Binder substitutions at a strand-and-loop surface of a Streptomycetaceae oxidoreductase

The binder covered a patch of strands and loops on an oxidoreductase from Streptomycetaceae, a surface that mixes aromatic rings and prolines with polar and charged side chains.

Target sequence: MDHVACRGGENFLKVWSHSGGRDSVDCYANRGRTNFGGWWVDRISTGNNDLIYYDENGDSVKIERWHDITFPNRPPKVSTIEIL

Starting binder, a 94-residue minibinder: DLRRKMRINIRRIKINLKKLAKVAGDKKAVKLIESLADKLEKSDDKKERLKIVDKLARAAYKLVKKNPDDEDLEDYVGKIMSFAESYERALKAL

Structure prediction before any mutation:
């Protein structure tokens, strides 16, 4: 799993998150798994990727490719992400 | 067993609420969340439980929004919200 520049990539997994008053937008490509650090996730766009994210409890949620989901009031605090 | 998962998650919410109470400055907000956890534990109705757990999670997250630089508070609220999600998921599967 590769952390990539978001420029020019609708196909990338794109994650909008925040922690401690800071905002981040991160893009990912290719199968794999990486630590996300427990940031609050505000929005996910999966692009051409099937995603599993894991919360701090170890529970997982699958989001299939070509979905765009927002979390306005109850954002998950994500420990780990995985592209299948 | 889904009902056992629900009881465990309420217990874990309450454990983390005790920790949150020690670090949070907003005592009214913590007392509201504690009251919702107690109501959730006592409820025997699925629709009522769904409403209460949703209110609990939203109230907990509001505390983080008001105090974005408080790392200990974010940690305890994160755990509370995660256990609330697990409770809600188990309840919906009943």
């Amino acid at each position: 799993m590769d952390h990539v520049a978001c420029r020019g990539g609708e196909n990338f997994l794109k994650v909008w998150s925040h922690s401690g008053g800071r905002d981040s937008v991160d893009c990912y490509a290719n199968r794999g798994r990486t630590n996300f650090g427990g940031w609050w996730v505000d929005r996910i766009s999966t692009g051409n990727n099937d995603l599993i994210y894991y919360d701090e409890n170890g529970d997982s949620v699958k989001i299939e490719r070509w979905h765009d989901i927002t979390f306005p009031n109850r954002p998950p605090k994500v420990s780990t992400i995985e592209i299948l | 067993d889904l009902r056992r998962k629900m009881r465990i998650n309420i217990r874990r919410i309450k454990i983390n609420l005790k920790k949150l109470a020690k670090v949070a400055g907003d005592k009214k907000a913590v007392k509201l969340i504690e009251s919702l956890a107690d109501k959730l534990e006592k409820s025997d109705d699925k629709k009522e439980r769904l409403k209460i757990v949703d209110k609990l999670a939203r109230a907990a997250y509001k505390l983080v929004k008001k105090n974005p630089d408080d790392e200990d508070l974010e940690d305890y609220v994160g755990k509370i919200m995660s256990f609330a999600e697990s409770y809600e998921r188990a309840l919906k599967a009943l």

The target's strands supplied H18, W40, D55, D59, S60, V61 and K77, and its loops supplied G20, E56, N57 and the stretch P72, N73, R74, P75 and P76. The binder faced them with its third and fourth helices. All structures and binding effects here were calculated, and only experiments could confirm them. Each mutant was built on, and compared with, the current lead, initially the starting design.

The first mutant, Y to S at position 61 in helix 3, came out far behind in the prediction. The tyrosine had hydrogen-bonded to the target's H18 while resting against W40 and P75. The serine mutant could not be placed on the target with confidence, presumably because so short a side chain offers neither the ring surface nor the reach.

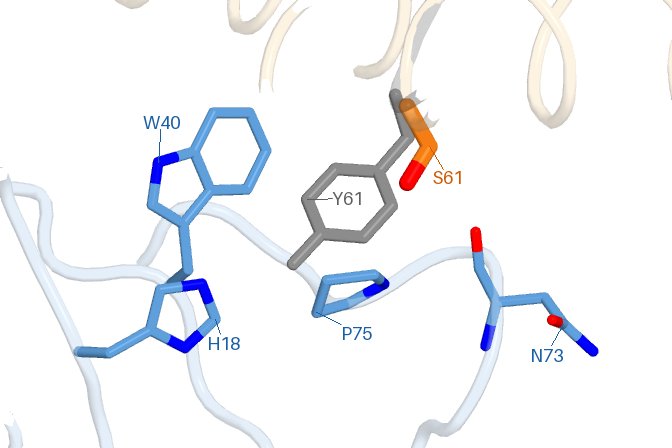
Y to S at position 61, overlaid on the earlier design's pose, with the old side chain in gray, the new one in orange and target H18, W40, N73 and P75 in blue. Throughout, dashed lines are the polar contacts of just the one model drawn; the discussion ignores those that don't recur across predictions.

D to M at position 54, also in helix 3, was strongly disfavored by the calculation. The aspartate had formed a salt bridge with the target's R74, which neutral methionine cannot do. No reliable binding pose emerged, suggesting that this charge pair helped to position the helix.

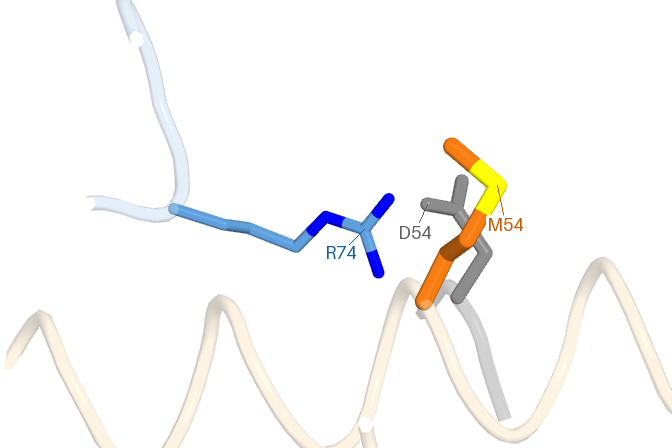
D to M at position 54, with target R74.

In helix 4, F to Y at position 83 was expected to enhance affinity. Phenylalanine had lain against the target's N57; tyrosine kept that contact and added a hydrogen bond to it, while binder P68 settled against target G20. A ring bearing a polar group plausibly suits an asparagine neighbor. This mutant became the current lead.

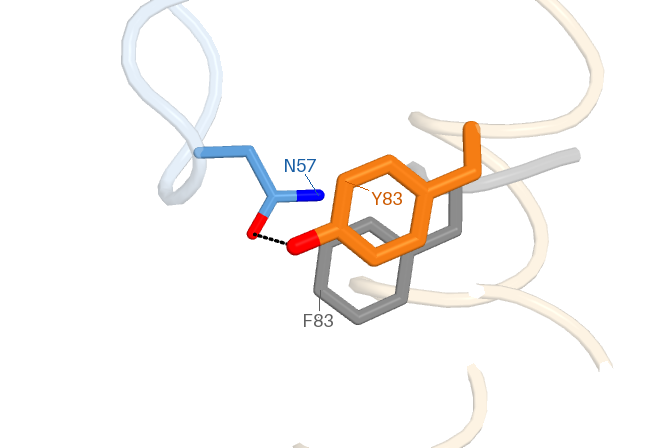
F to Y at position 83, with target N57.

The substitution E to R at position 74 of the binder was expected to reduce affinity sharply. In the current lead this helix 4 glutamate hydrogen-bonded to the target's W40, having engaged the G20 backbone in the starting design. Arginine only grazed target S19, G20, W40 and K77. It cannot accept a hydrogen bond from the tryptophan, and its charge may have been unwelcome near the lysine.

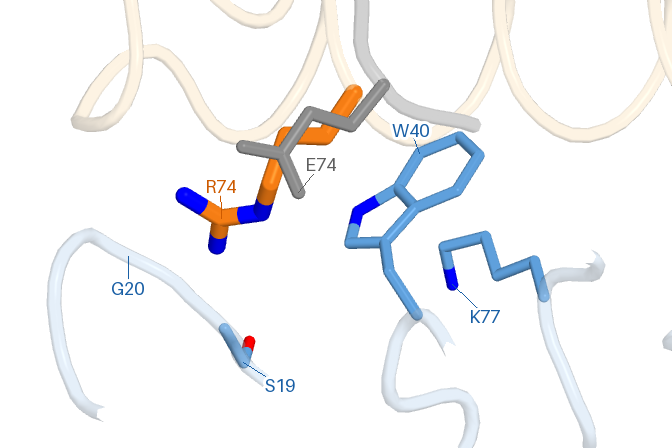
E to R at binder position 74, with target S19, G20, W40 and K77.

L to Q at position 94 left the prediction essentially unchanged. Neither side chain made a lasting contact with the target from this loop position at the binder's C terminus, so the leucine stayed.

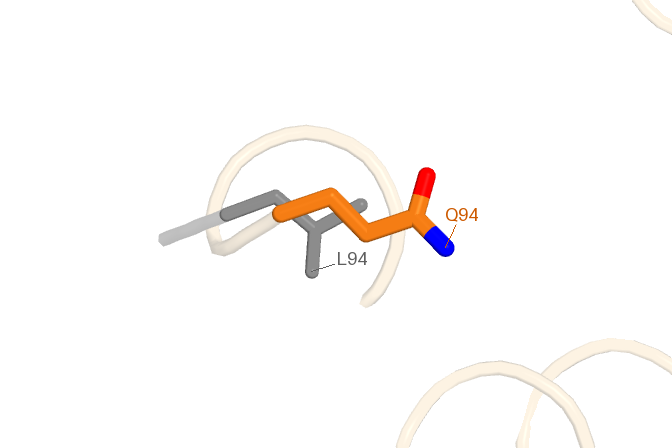
L to Q at position 94, with no target residue near enough to draw.

Y to M at position 61 came out behind in the prediction. Methionine still lay against the target's W40 and P75, but the hydrogen bond to H18 was gone. A flexible hydrophobic chain apparently did only part of the tyrosine's job.

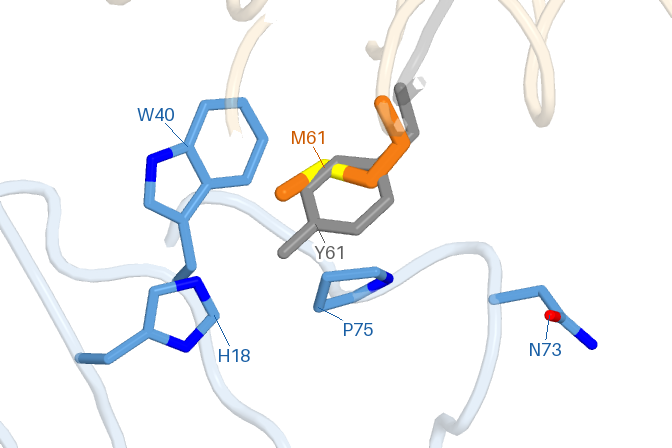
Y to M at position 61, with target H18, W40, N73 and P75.

With Y to H at position 83, predicted affinity was about the same. Histidine both touched and hydrogen-bonded to the target's N57, as tyrosine had, and binder S86 formed a hydrogen bond to target D59. Either polar ring seemed adequate, and the current lead kept its tyrosine.

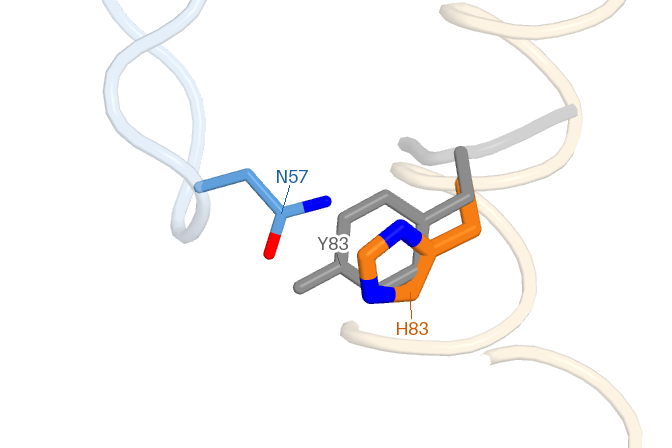
Y to H at position 83, with target N57.

The calculation was similarly indifferent to M to S at position 81, in helix 4. Methionine had touched both W40 and R74 of the target, whereas serine reached only W40. Binder S82 lost its hydrogen bonds to target D55 and N57, but binder Y61 and E74 gained packing against H18 and W40, respectively. Such shifts may have offset one another. The methionine was retained.

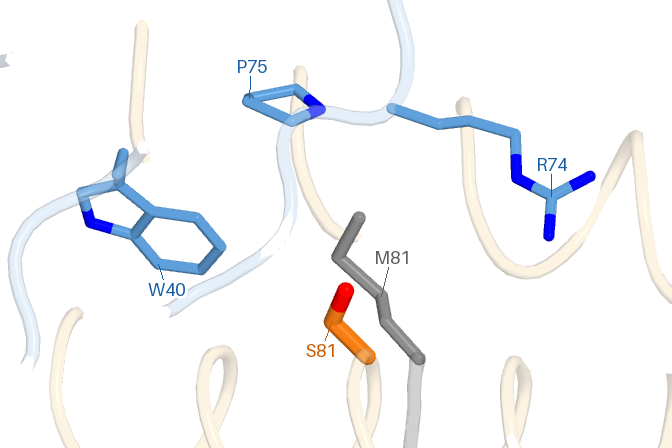
M to S at position 81, with target W40, R74 and P75.

Y to H at position 61 was disfavored by the calculation. The smaller ring kept the contacts with target W40 and P75, but hydrogen-bonded to the backbone of N73 instead of to H18. That new bond apparently did not make up for the one lost.

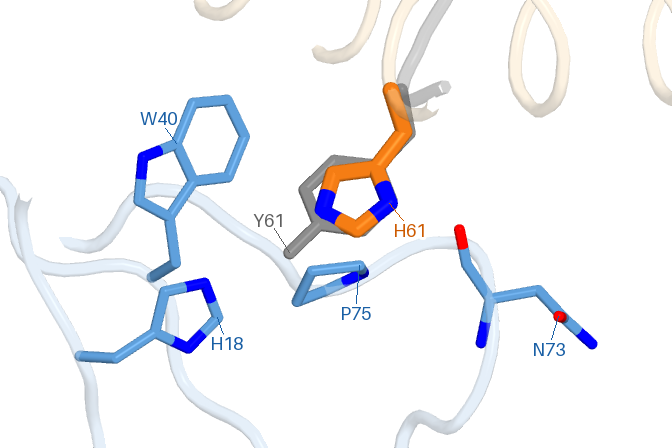
Y to H at position 61, with target H18, W40, N73 and P75.

R to L at position 58, in helix 3, was expected to reduce affinity. Both side chains lay against the target's N73 and R74, so the contacts did not explain the difference.

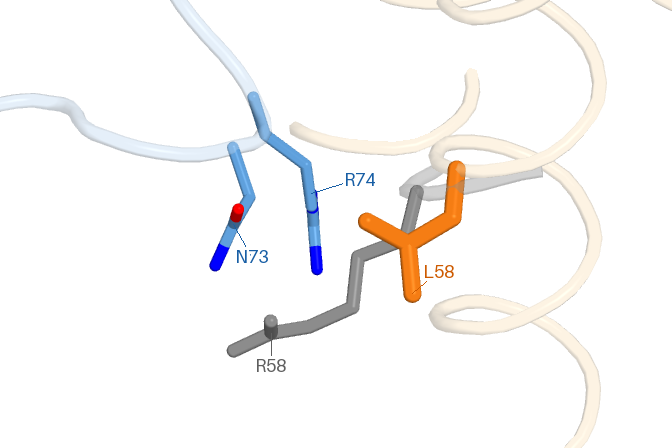
R to L at position 58, with target N73 and R74.

The mutant with Y to V at position 61 fell far behind in the prediction. Valine touched only the target's P75, giving up both the H18 hydrogen bond and the contact with W40. Its short, branched side chain was probably unable to span the site.

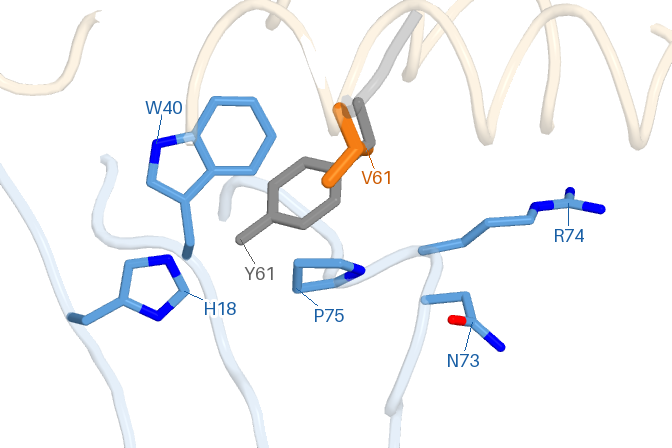
Y to V at position 61, with target H18, W40, N73, R74 and P75.

Y to L at position 61 was also heavily disfavored by the calculation. Leucine reached the target's W40 and R74 but neither P75 nor H18, and binder R58 lost its contact with R74. Every replacement at this position had lost the H18 bond. The milder ones, methionine and histidine, were those that still touched both W40 and P75, which suggested that bridging this pair mattered too.

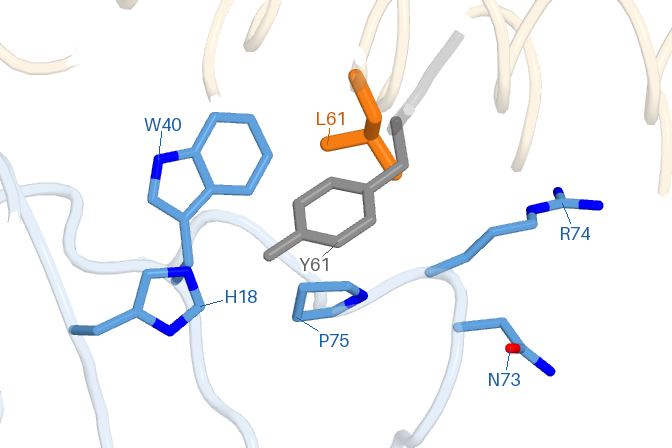
Y to L at position 61, with target H18, W40, N73, R74 and P75.

In helix 4, E to L at position 88 was expected to reduce affinity substantially. The glutamate had made a salt bridge with the target's R74, which leucine scarcely brushed. As at position 54, a hydrophobic side chain seemed a poor exchange for an acid beside this arginine.

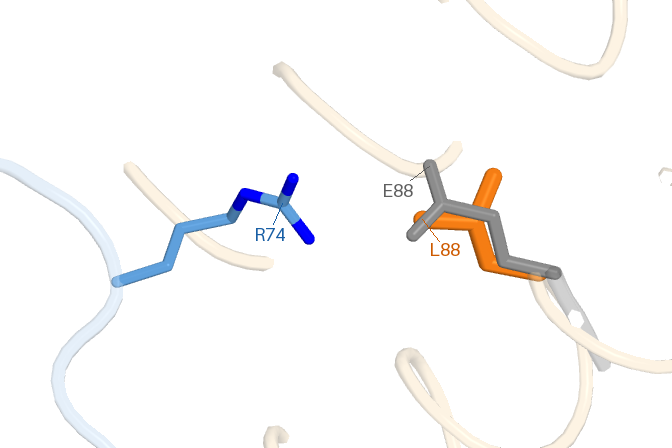
E to L at position 88, with target R74.

E to K at binder position 74 came out well behind in the prediction. Like arginine, lysine lost the hydrogen bond to target W40 and made only glancing contact with S19, G20, W40 and K77. Both substitutions removed an acceptor and introduced a positive charge, so the two effects could not be separated.

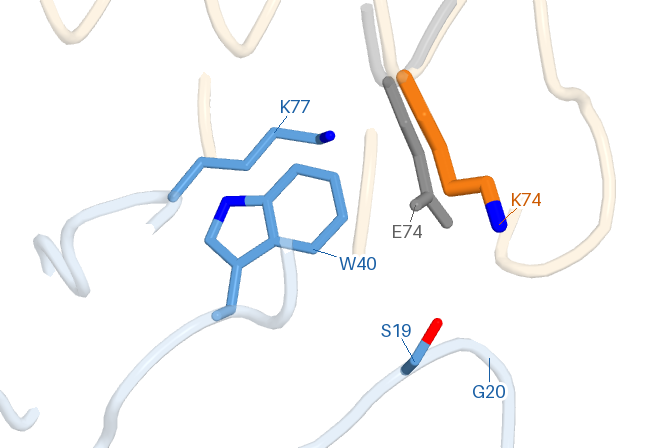
E to K at binder position 74, with target S19, G20, W40 and K77.

K to R at position 79, in helix 4, made no appreciable difference to the prediction. The lysine had hydrogen-bonded to the target's N57 through its own backbone, while the arginine was only marginally in contact. That bond seemed to contribute little, and the substitution was not kept.

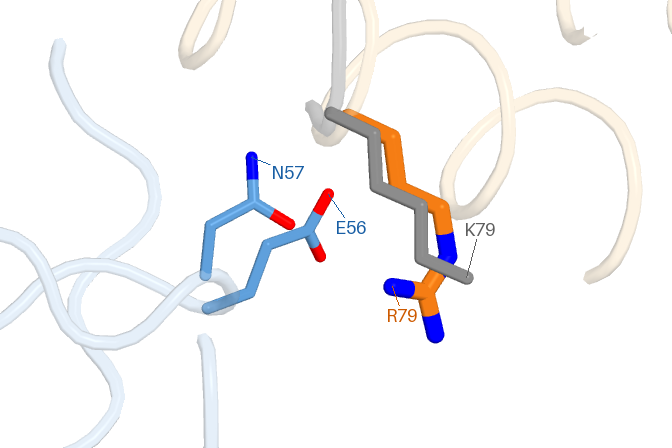
K to R at position 79, with target E56 and N57.

The calculation strongly disfavored E to K at position 88. In place of the salt bridge, the substitution offered the target's R74 another positive charge, and the complex could no longer be modelled confidently. Taken with the leucine mutant, this pointed to a need for the acid itself.

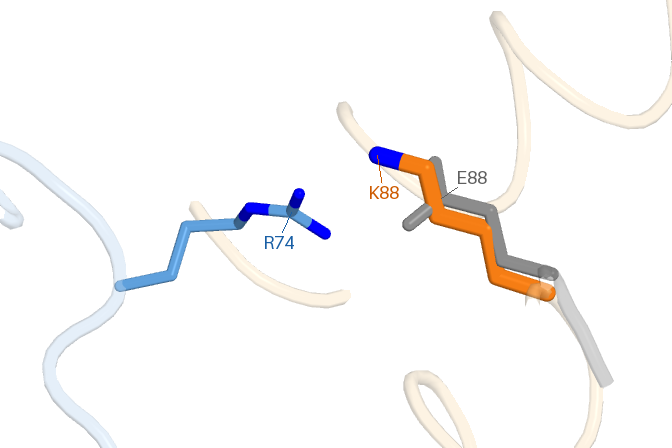
E to K at position 88, with target R74.

A to L at binder position 57, in helix 3, came out ahead in the prediction. Alanine had already touched the target's R74, and the larger leucine probably covered more of that long side chain. Binder Y61 gained contact with target N73, and binder S86 a hydrogen bond to D59. Meanwhile, binder E85 lost its salt bridge to R74 and now sat near the like-charged target D55. The mutant became the current lead, carrying both L57 and Y83.

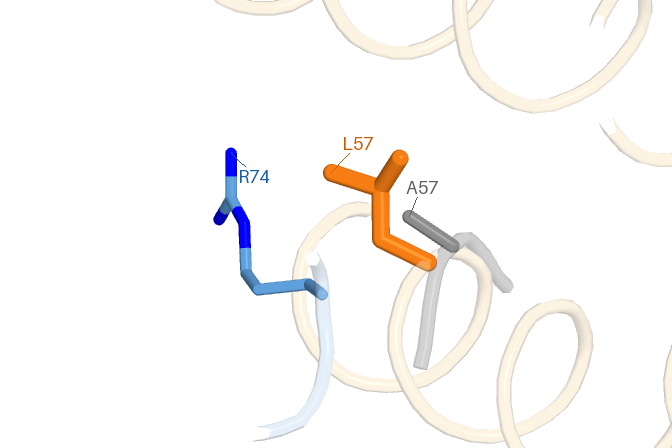
A to L at binder position 57, with target R74.

E to H at position 85, in helix 4, was favored by the calculation. Histidine removed the negative charge beside the target's D55 and hydrogen-bonded to the backbone of R74. Binder R89 gained a salt bridge to D55 and binder E74 engaged W40 by hydrogen bonding and packing, although binder S82 lost its bond to D55. Relief of repulsion and the new bonds may both have helped. The substitution joined the current lead.

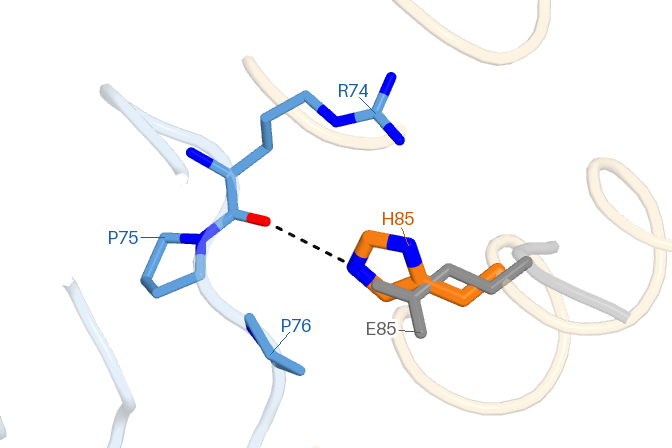
E to H at position 85, with target R74, P75 and P76.

L to I at binder position 57 came out level in the prediction. Isoleucine lay against the target's R74 as leucine had. Binder H85 gained a hydrogen bond to that arginine, but binder R58 brought its like charge close to it, and binder S82 lost contact with target N57. Either isomer seemed to supply enough bulk, and leucine stayed.

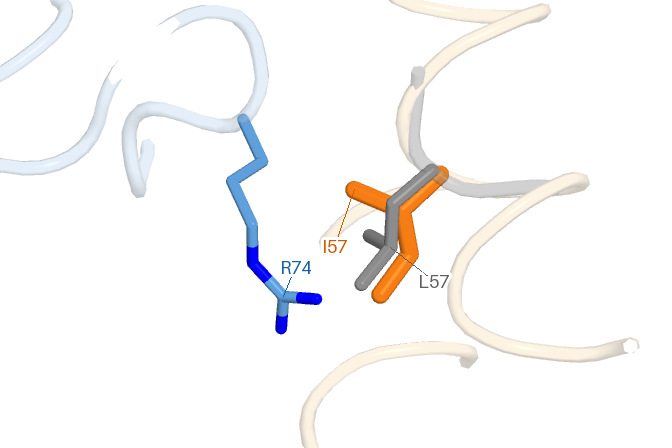
L to I at binder position 57, with target R74.

The best design overall therefore combined F to Y at position 83, A to L at position 57 and E to H at position 85. It came out far ahead of the start in the prediction, with a confidently modelled interface.

Final sequence: DLRRKMRINIRRIKINLKKLAKVAGDKKAVKLIESLADKLEKSDDKKERLKIVDKLLRAAYKLVKKNPDDEDLEDYVGKIMSYAHSYERALKAL

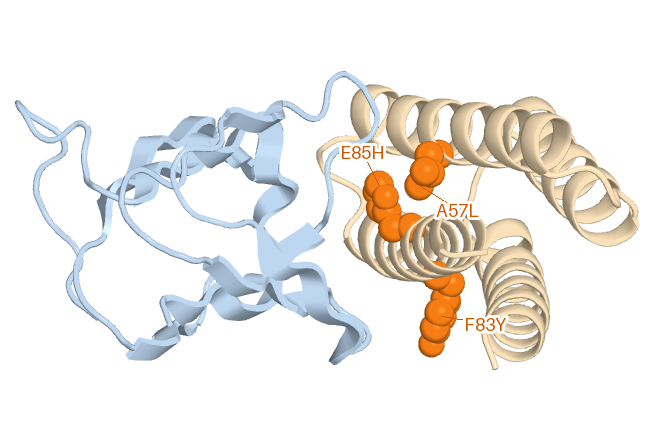
The final complex, with the target in pale blue, the binder in pale orange and the side chains that differ from the start as orange spheres.

Overall, the predictions favored a binder that surrounded the target's R74, with acids at positions 54 and 88 to pair with its charge, leucine or isoleucine at 57 to lie against it, and histidine at 85 to bond with its backbone. Arginine was preferred to leucine at 58. Around the target's W40, they favored glutamate at binder position 74 and tyrosine at binder position 61, which alone among the residues tried there spanned W40 and P75 while hydrogen-bonding to H18.

Beside the target's N57, a polar ring at position 83 was preferred, although the tyrosine's hydrogen bond was absent from the final model. Binder S86 and R89 met the acidic patch of target D55 and D59, but were never varied. Positions 79, 81 and 94 tolerated the substitutions tried. The calculations argued against replacing binder Y61, removing the acid at 54 or 88, putting a positive charge at binder position 74 or 88, and leaving an acid at 85 once it lay beside the target's D55.